A binder for this site on the DUF1266 domain-containing protein from Paenibacillus faces a mixed chemical problem. The surface is largely helical, with leucines and aromatic rings set among glutamates, serines and an arginine. Covering the greasy parts means also finding room, or partners, for the polar groups beside them.

The target sequence: MMKSSDRIITWRYSTMYSLLDARQQWTLAAGAILLEANALEFATGYDIERLDGKREGIIEMFGRAWSIRDEQSFHQQMESFREGSGHHDKFDQRRALLSVMTHQEQENYILGLEDETIRTQLKAIQLYDSRLNAASISAWDWGRAISITRMAMQVGYVDEKTAWTFMYEMAQRIQKAYSSWTEFGLAYLIGRQYGYEELETESALEHFSLVEHLFERADSPWNVLPWEEATVGLPVEPEREG

The starting design, a 71-residue minibinder with two helices: RRRRMSDSDKDRIRKLIKEMRKIIRKYRGSSSSGDFDGGFFSFDDDKFSSSVAQDLLDLMDEFFDILAQYA

Predicted structure:
Amino acid sequence: MMKSSDRIITWRYSTMYSLLDARQQWTLAAGAILLEANALEFATGYDIERLDGKREGIIEMFGRAWSIRDEQSFHQQMESFREGSGHHDKFDQRRALLSVMTHQEQENYILGLEDETIRTQLKAIQLYDSRLNAASISAWDWGRAISITRMAMQVGYVDEKTAWTFMYEMAQRIQKAYSSWTEFGLAYLIGRQYGYEELETESALEHFSLVEHLFERADSPWNVLPWEEATVGLPVEPEREG
Amino acid sequence: RRRRMSDSDKDRIRKLIKEMRKIIRKYRGSSSSGDFDGGFFSFDDDKFSSSVAQDLLDLMDEFFDILAQYA
């Protein structure tokens, strides 16, 4: 059996990727984790023809993971990712609550909760929050929003112009909220641990390995593209009226 | 925050990943399929023993500490 952690990851850039401008390249790099986790090379993920063999799998995953089944449900879910409903918004509320408690008060509070999922989520905050900036785990929501939108474009749930407009907005939020690819990647992984309660699973390890490859490889977009790419900050065109 | 990760820290992170993988495979075997991004987590079904779980958390904690130095 071959797993993503055991494979050699080579960032093969399509001809289409090399023709993308700096903003587009940066934006796709910010969505690389989830695309690579689904065995989609982020750079070839723009090349629609190379993704055709993946359409049925993407459609199945969208319905199962996010209840995305058409353009309307895609937009509904992307609003949730933009605002972090139930994810970074809740993380932020909970980090604020824990920050005014002693460690012992936190332990008593967590132990007093009936919901095991909530206890695990609070424990993740207790363990990891000191490594996060004010934007907390927004990287996880906004990074996934880019990845999901790129895949949604492939399966026809959103047109290309609308997709890029939304992805640019997410990239702009990410660049403004974080100061480096390392800080973004750290926040993404902590967010995933919080959101899936996967403190010690093989799935978590696979994502750690993906992020390690993004940091380590000389040809990684995270090593090639400067975080401060100025075009990411340019105004984002209004979304197309639907 | 624009500091590049040192070669020794890159090497340490690779070793952390390798050690975590070894622990998971020793106590649960290789996963066959069904990596589930929207998956369910259960304390009763999926947890390693307390000592194994703590070993994994300690390795993950060091992984995050190294990344945080470059954040």

Every structure and binding effect described here is a computational prediction, and none has been measured. Each trial modifies the best design so far, the incumbent, and is compared with it.

## Trial 1: S31Y + A53N + F63L

With S31Y + A53N + F63L, the binder's predicted association with the target deteriorates. In the incumbent, Ser31 in a loop and Ala53 on helix 2 only graze the target's Glu202 and Glu200, respectively. Phe63, also on helix 2, rests against the target's Leu189 and Phe208. The variant cannot be placed reliably, so its contacts are unknown. Leucine may cover that hydrophobic patch less well than a ring, but either of the other changes could be responsible. The starting design stays.

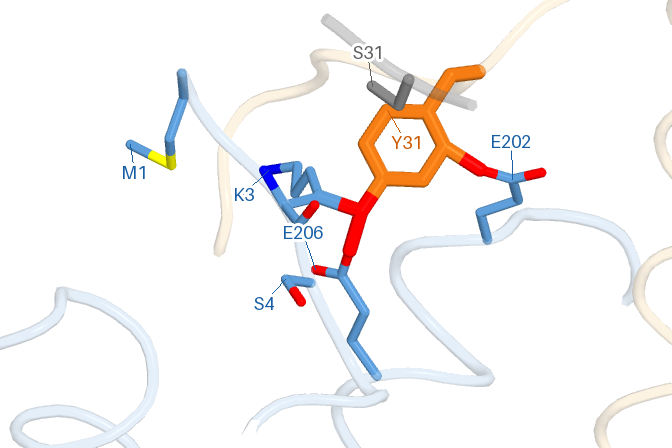
S31Y near the target's Glu202 and Glu206, with the old side chain in gray, the new one in orange and target residues in blue. Throughout, dashed lines are the polar contacts of just the one model drawn; the text counts only contacts that most of the models share.

## Trial 2: F48V + D61E + D65E

Following F48V + D61E + D65E, the modelled complex shows impaired binding. All three positions lie on helix 2, where Phe48 packs against the target's Glu200, and Asp61 and Asp65 both form salt bridges with the target's Arg131. No dependable pose emerges for the variant. Glutamate keeps the charge but adds a carbon, which might spoil the geometry of those bridges. The loss of the ring at position 48 is another possible cause. The changes are dropped.

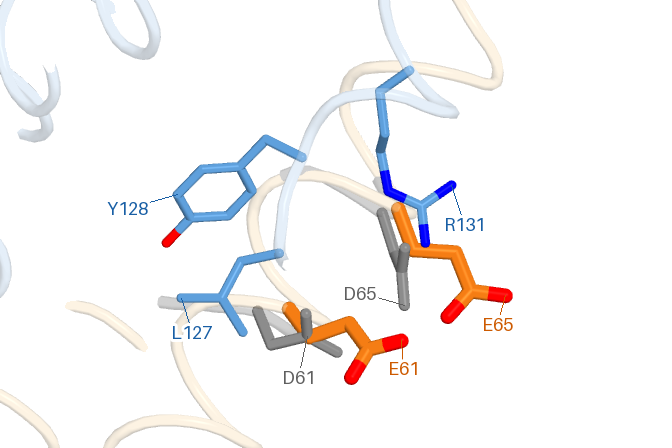
D61E and D65E beside the target's Leu127, Tyr128 and Arg131.

## Trial 3: F43V

For F43V, predicted affinity is about level. The binder's loop residue Phe43 leans on the target's Glu116, whereas valine finds no lasting contact. The pose shifts, and the binder's Arg14 gains a salt bridge with the target's Glu212, while its Asp44 comes close to the like-charged Glu116. These effects may offset each other, or the ring may have contributed little. The incumbent keeps Phe43.

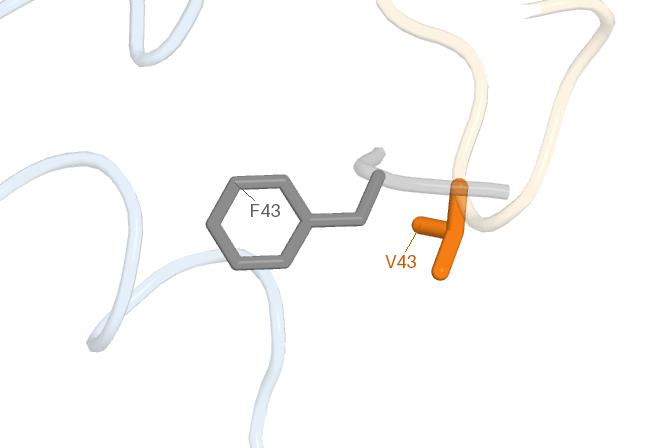
F43V, with the old binder laid onto the new pose and no target residue near enough to draw.

## Trial 4: R21N

When R21N is modelled, the complex is strongly destabilized. On helix 1, the binder's Arg21 hydrogen-bonds to the target's Ser5 and lies against its Leu205. Arginine can do both because it carries a polar tip on a long hydrocarbon stem. Asparagine is probably too short for either job, although the variant gives no trustworthy pose in which to check. Arg21 stays.

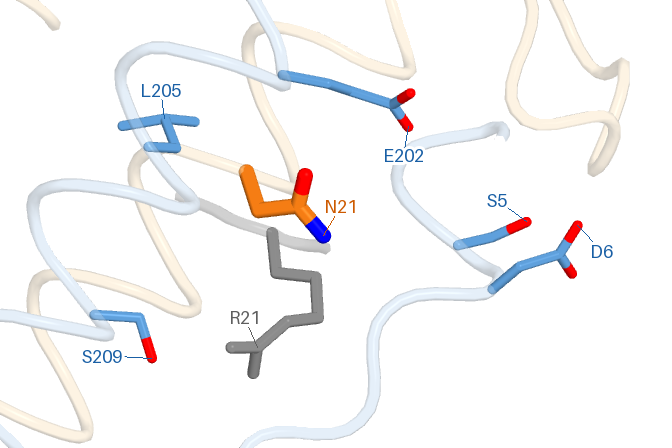
R21N among the target's Ser5, Asp6, Glu202, Leu205 and Ser209.

## Trial 5: R25Q

With R25Q, the predicted association seems to hold. The binder's Arg25 sits one helical turn beyond Arg21 and merely brushes the target's Lys3, Ser5 and Asp6. Glutamine makes no consistent contact, and the pose shifts. This arginine appears to do far less than its neighbour, so the same residue can have very different value a turn apart. The change is not adopted.

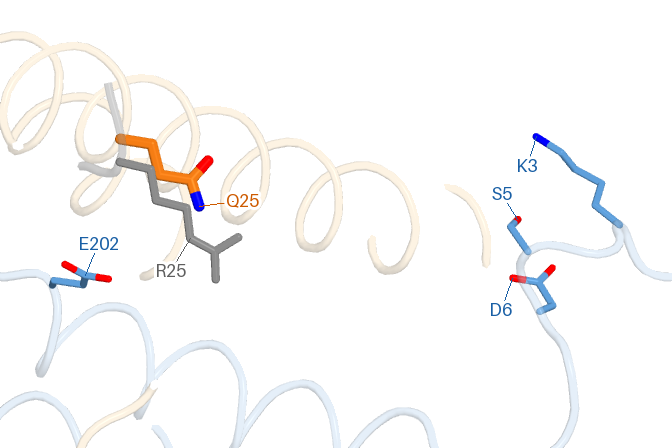
R25Q near the target's Lys3, Ser5, Asp6 and Glu202.

## Trial 6: R1M

Following R1M, computed binding is essentially unchanged. The binder's first residue has only a glancing contact with the target's loop residues Ser179 and Ser180. Methionine settles on nothing as the pose shifts, which suggests that a charge at this tip matters little. The starting design remains the incumbent.

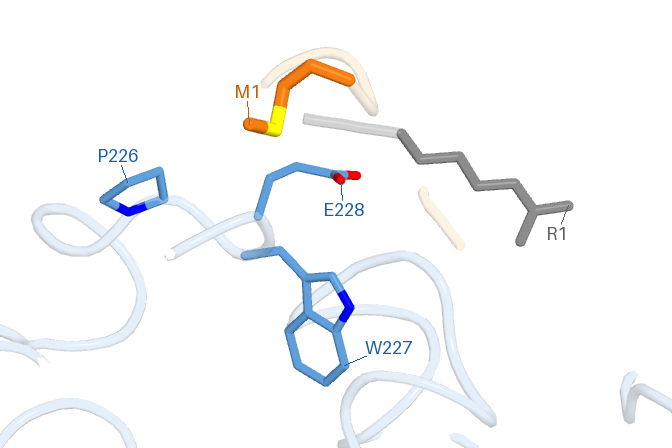
R1M near the target's Pro226, Trp227 and Glu228, with the old binder laid onto the new pose.

## Trial 7: I17V

For I17V, predicted affinity rises sharply. Ile17, on the binder's helix 1, packs against the target's Ser209. Valine is one carbon smaller, yet it reaches Phe208 and Glu212 as well, and the binder shifts. Its Arg4 gains a hydrogen bond to the backbone of the target's Asn223, its Lys10 packs against Phe215, and its Arg21 hydrogen-bonds to Ser209.

A reasonable inference is that the extra carbon of isoleucine keeps the helix from seating well. Trimming it preserves a branched, hydrophobic side chain while letting residues some distance away find partners. This variant becomes the incumbent.

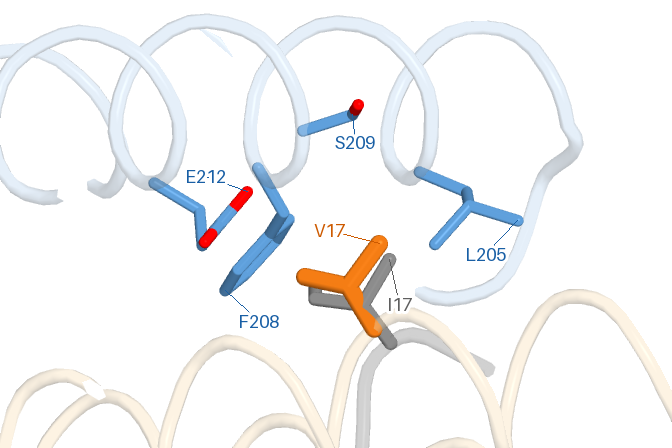
I17V against the target's Leu205, Phe208, Ser209 and Glu212.

## Trial 8: K22E + R25E + Q54K

When K22E + R25E + Q54K is modelled, the complex is stabilized. The binder's positions 22 and 25 are on helix 1 and position 54 is on helix 2. None holds a steady contact with the target before or after, so the contacts do not explain the gain. The changes make the binder more negative overall and might affect its helices or its long-range electrostatics, but no single one can take the credit. All three are carried forward with Val17.

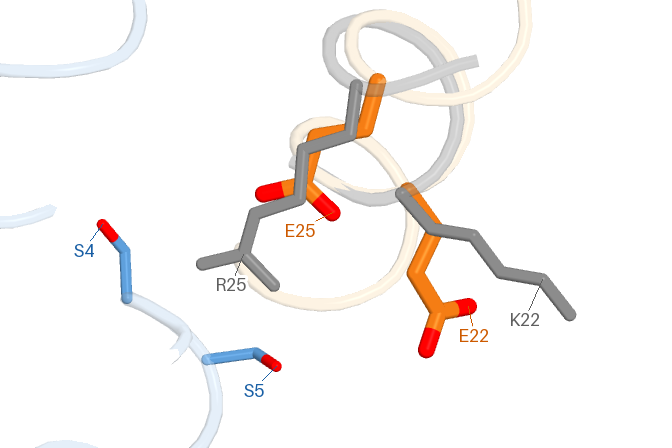
R25E and K22E near the target's Ser4 and Ser5.

## Trial 9: R21K + M60Y + Y70H

With R21K + M60Y + Y70H, the predicted association weakens. At binder position 21, lysine still lies against the target's Leu205 but lacks arginine's hydrogen bond to Ser209. On helix 2, Tyr60 keeps methionine's contacts with the target's Leu199 and Phe208 but loses Glu200, as does the binder's Leu57. His70 stays on the target's Thr182 without the backbone hydrogen bond that Tyr70 makes with Ser180.

There are gains elsewhere, including a salt bridge from the binder's Arg14 to the target's Glu216, but they apparently fall short. Each changed position gives something up, so the blame cannot be assigned to one. The incumbent stands.

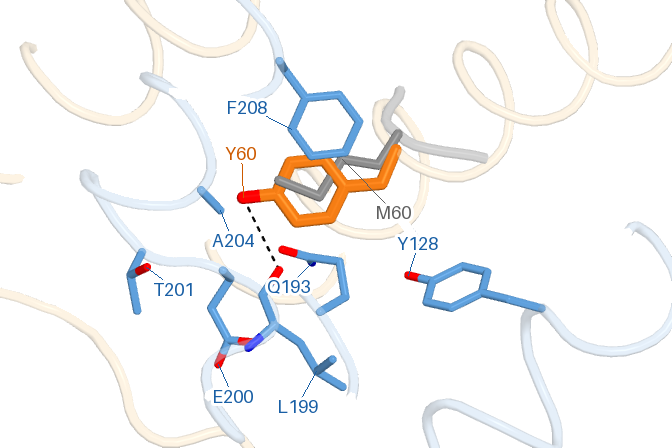
M60Y among target residues including Tyr128, Leu199, Glu200 and Phe208.

## Trial 10: M5I + I13A + V17F

Following M5I + I13A + V17F, modelled binding is severely impaired. In the incumbent, Met5 in the opening loop and Ile13 on helix 1 both contact the target's Phe215, and Ile13 also meets Glu212. Val17 sits against the target's Phe208, Ser209 and Glu212. The variant has no reliable pose. A phenyl ring may crowd a spot where valine already outperforms isoleucine, while alanine at 13 and a branched residue at 5 could leave Phe215 poorly covered. These possibilities are not separated, and the set is discarded.

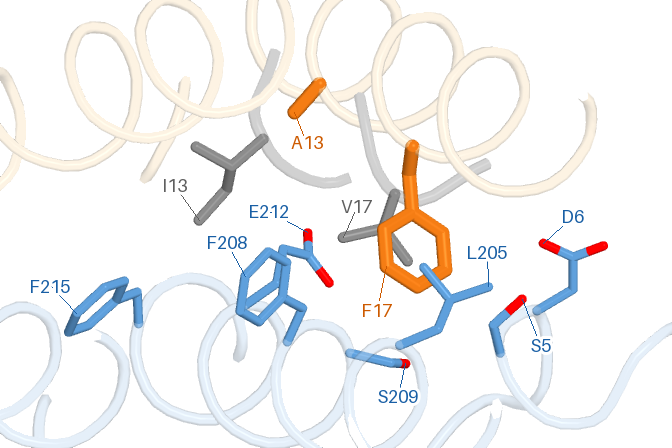
V17F and I13A facing target residues including Phe208, Ser209, Glu212 and Phe215.

## Trial 11: R2F + R4H + F63Y

For R2F + R4H + F63Y, predicted affinity falls steeply. In the binder's opening loop, Arg2 hydrogen-bonds to the target's Ser179, whereas Phe2 packs on Asn223. His4 only skims Asn223, whose backbone Arg4 hydrogen-bonds. On helix 2, Phe63 contacts the target's Phe208, Val211 and Glu212. Tyr63 instead packs against Leu189 and Phe208 and hydrogen-bonds to the backbone of Phe208 and Glu212.

The pose shifts. The binder's Arg14 and Leu67 gain contacts, but Lys10 loses its hydrogen bond to the target's Asn223, Ile13 leaves Phe215, and Arg21 loses its bond to Ser209. The new hydroxyl may be accommodated at the expense of helix 1, though the loop changes could also drive the shift. New hydrogen bonds alone do not guarantee a better prediction. The incumbent is retained.

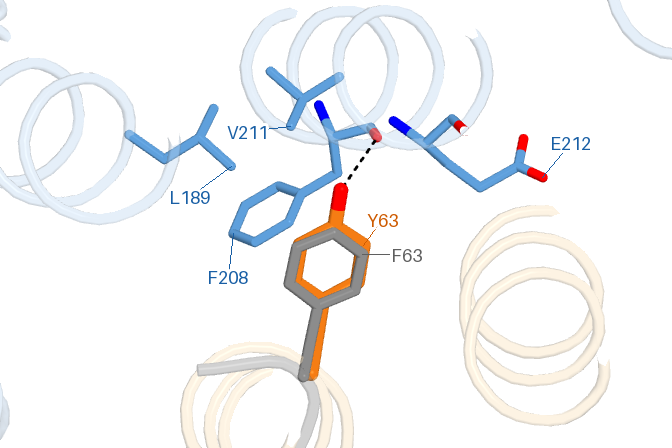
F63Y beside the target's Leu189, Phe208, Val211 and Glu212.

## Trial 12: L67H

When L67H is modelled, the complex is greatly destabilized. Leu67, near the end of the binder's helix 2, nestles against the target's Thr182 and Leu186. With histidine, the binder cannot be positioned with confidence. Its flat, polar ring probably suits this spot poorly, since burying its nitrogens without partners would be costly. Leucine stays.

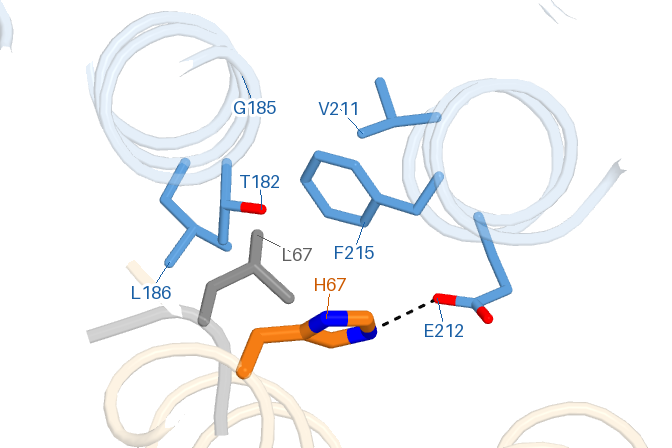
L67H among target residues including Thr182, Leu186, Val211 and Phe215.

## Trial 13: R4H

With R4H, the computed association seems to hold. The binder's Arg4 packs against the target's Asn223 and hydrogen-bonds to its backbone, while histidine makes only a faint contact. That bond therefore looks dispensable. The steep drop in trial 11 more likely comes from R2F, F63Y or the combination of changes. The incumbent keeps Arg4.

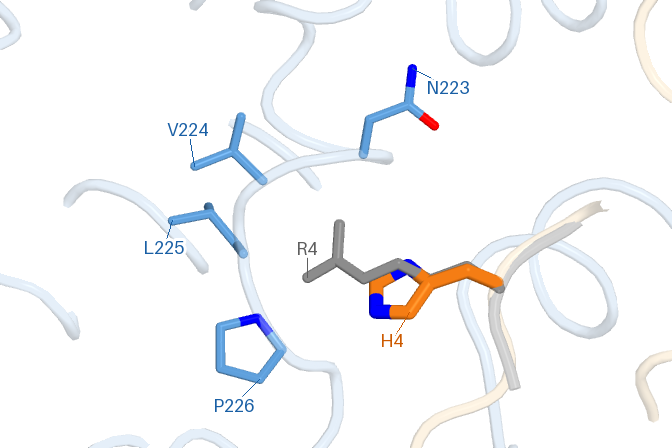
R4H beside the target's Asn223, Val224, Leu225 and Pro226.

## Trial 14: K10M + I13K + F40R

Following K10M + I13K + F40R, predicted binding is much weaker. On helix 1, Lys10 lays its stem against the target's Phe215 and hydrogen-bonds to both that residue's backbone and Asn223. The binder's Ile13 packs against Glu212 and Phe215, and its loop residue Phe40 just brushes the target's Thr201. No credible pose is found for the variant. Methionine cannot donate lysine's hydrogen bonds, and Lys13 puts a charge into a packing position. Either could plausibly hurt, but none of the three changes is tested alone, and all are dropped.

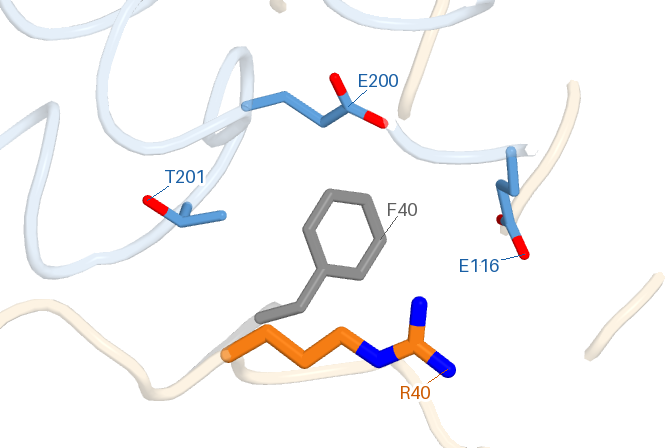
F40R near the target's Glu116, Glu200 and Thr201, with the variant laid onto the earlier design's pose.

## Trial 15: F41M

For F41M, predicted affinity stays roughly flat. The binder's loop residue Phe41 rests on the target's Thr201, and methionine keeps no regular contact. Meanwhile the binder's Arg14 gains a salt bridge with the target's Glu216. As at position 43, a ring in this loop seems replaceable. The incumbent is unchanged.

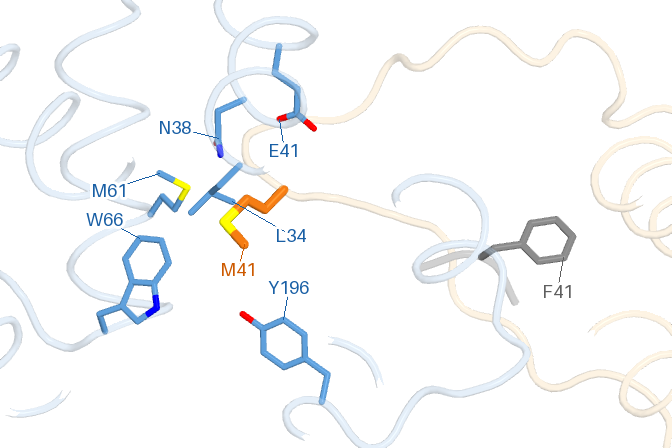
F41M with target residues including Leu34, Trp66 and Tyr196, and the old binder laid onto the new pose.

## The resulting design

The best design comes from trial 8 and carries I17V + K22E + R25E + Q54K. It is predicted to bind far better than the start, with a confidently modelled interface.

Its sequence: RRRRMSDSDKDRIRKLVKEMREIIEKYRGSSSSGDFDGGFFSFDDDKFSSSVAKDLLDLMDEFFDILAQYA

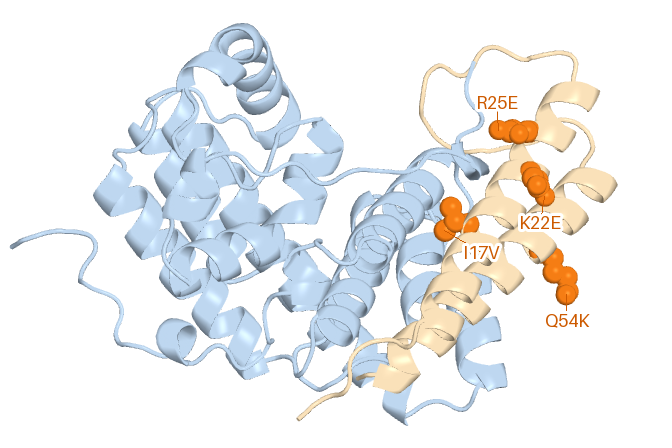
The whole final complex, with the target in pale blue, the binder in pale orange and the side chains that differ from the start as orange spheres.

## What this target wants

On the binder's helix 1, the predictions favor a compact hydrophobic residue at position 17, where valine fits against the target's Phe208, Ser209 and Glu212. They favor a long hydrogen-bond donor at 21, with arginine spanning the target's Leu205 and Ser209. Lys10 and Ile13 cover the target's Phe215 and look worth keeping, although they are only changed in groups.

On helix 2, the modelled interface rests on hydrophobic side chains at 60, 63, 64 and 67. The binder's Phe64, never varied, sits among the target's Tyr128, Arg131, Leu186, Leu189, Ile190 and Phe208. Beside it, the binder's Asp61 and Asp65 pair with that same arginine.

The clearest things to avoid, by these predictions, are a short asparagine at binder position 21 and a polar histidine at 67. Extra bulk at 17 and replacements for Phe63 are also suspect, though the evidence at 63 comes only from combined changes. Positions 1, 4, 25, 41 and 43 tolerate the single changes tried. Away from the contacts, Glu22, Glu25 and Lys54 are favored as a set, for reasons the structures leave open.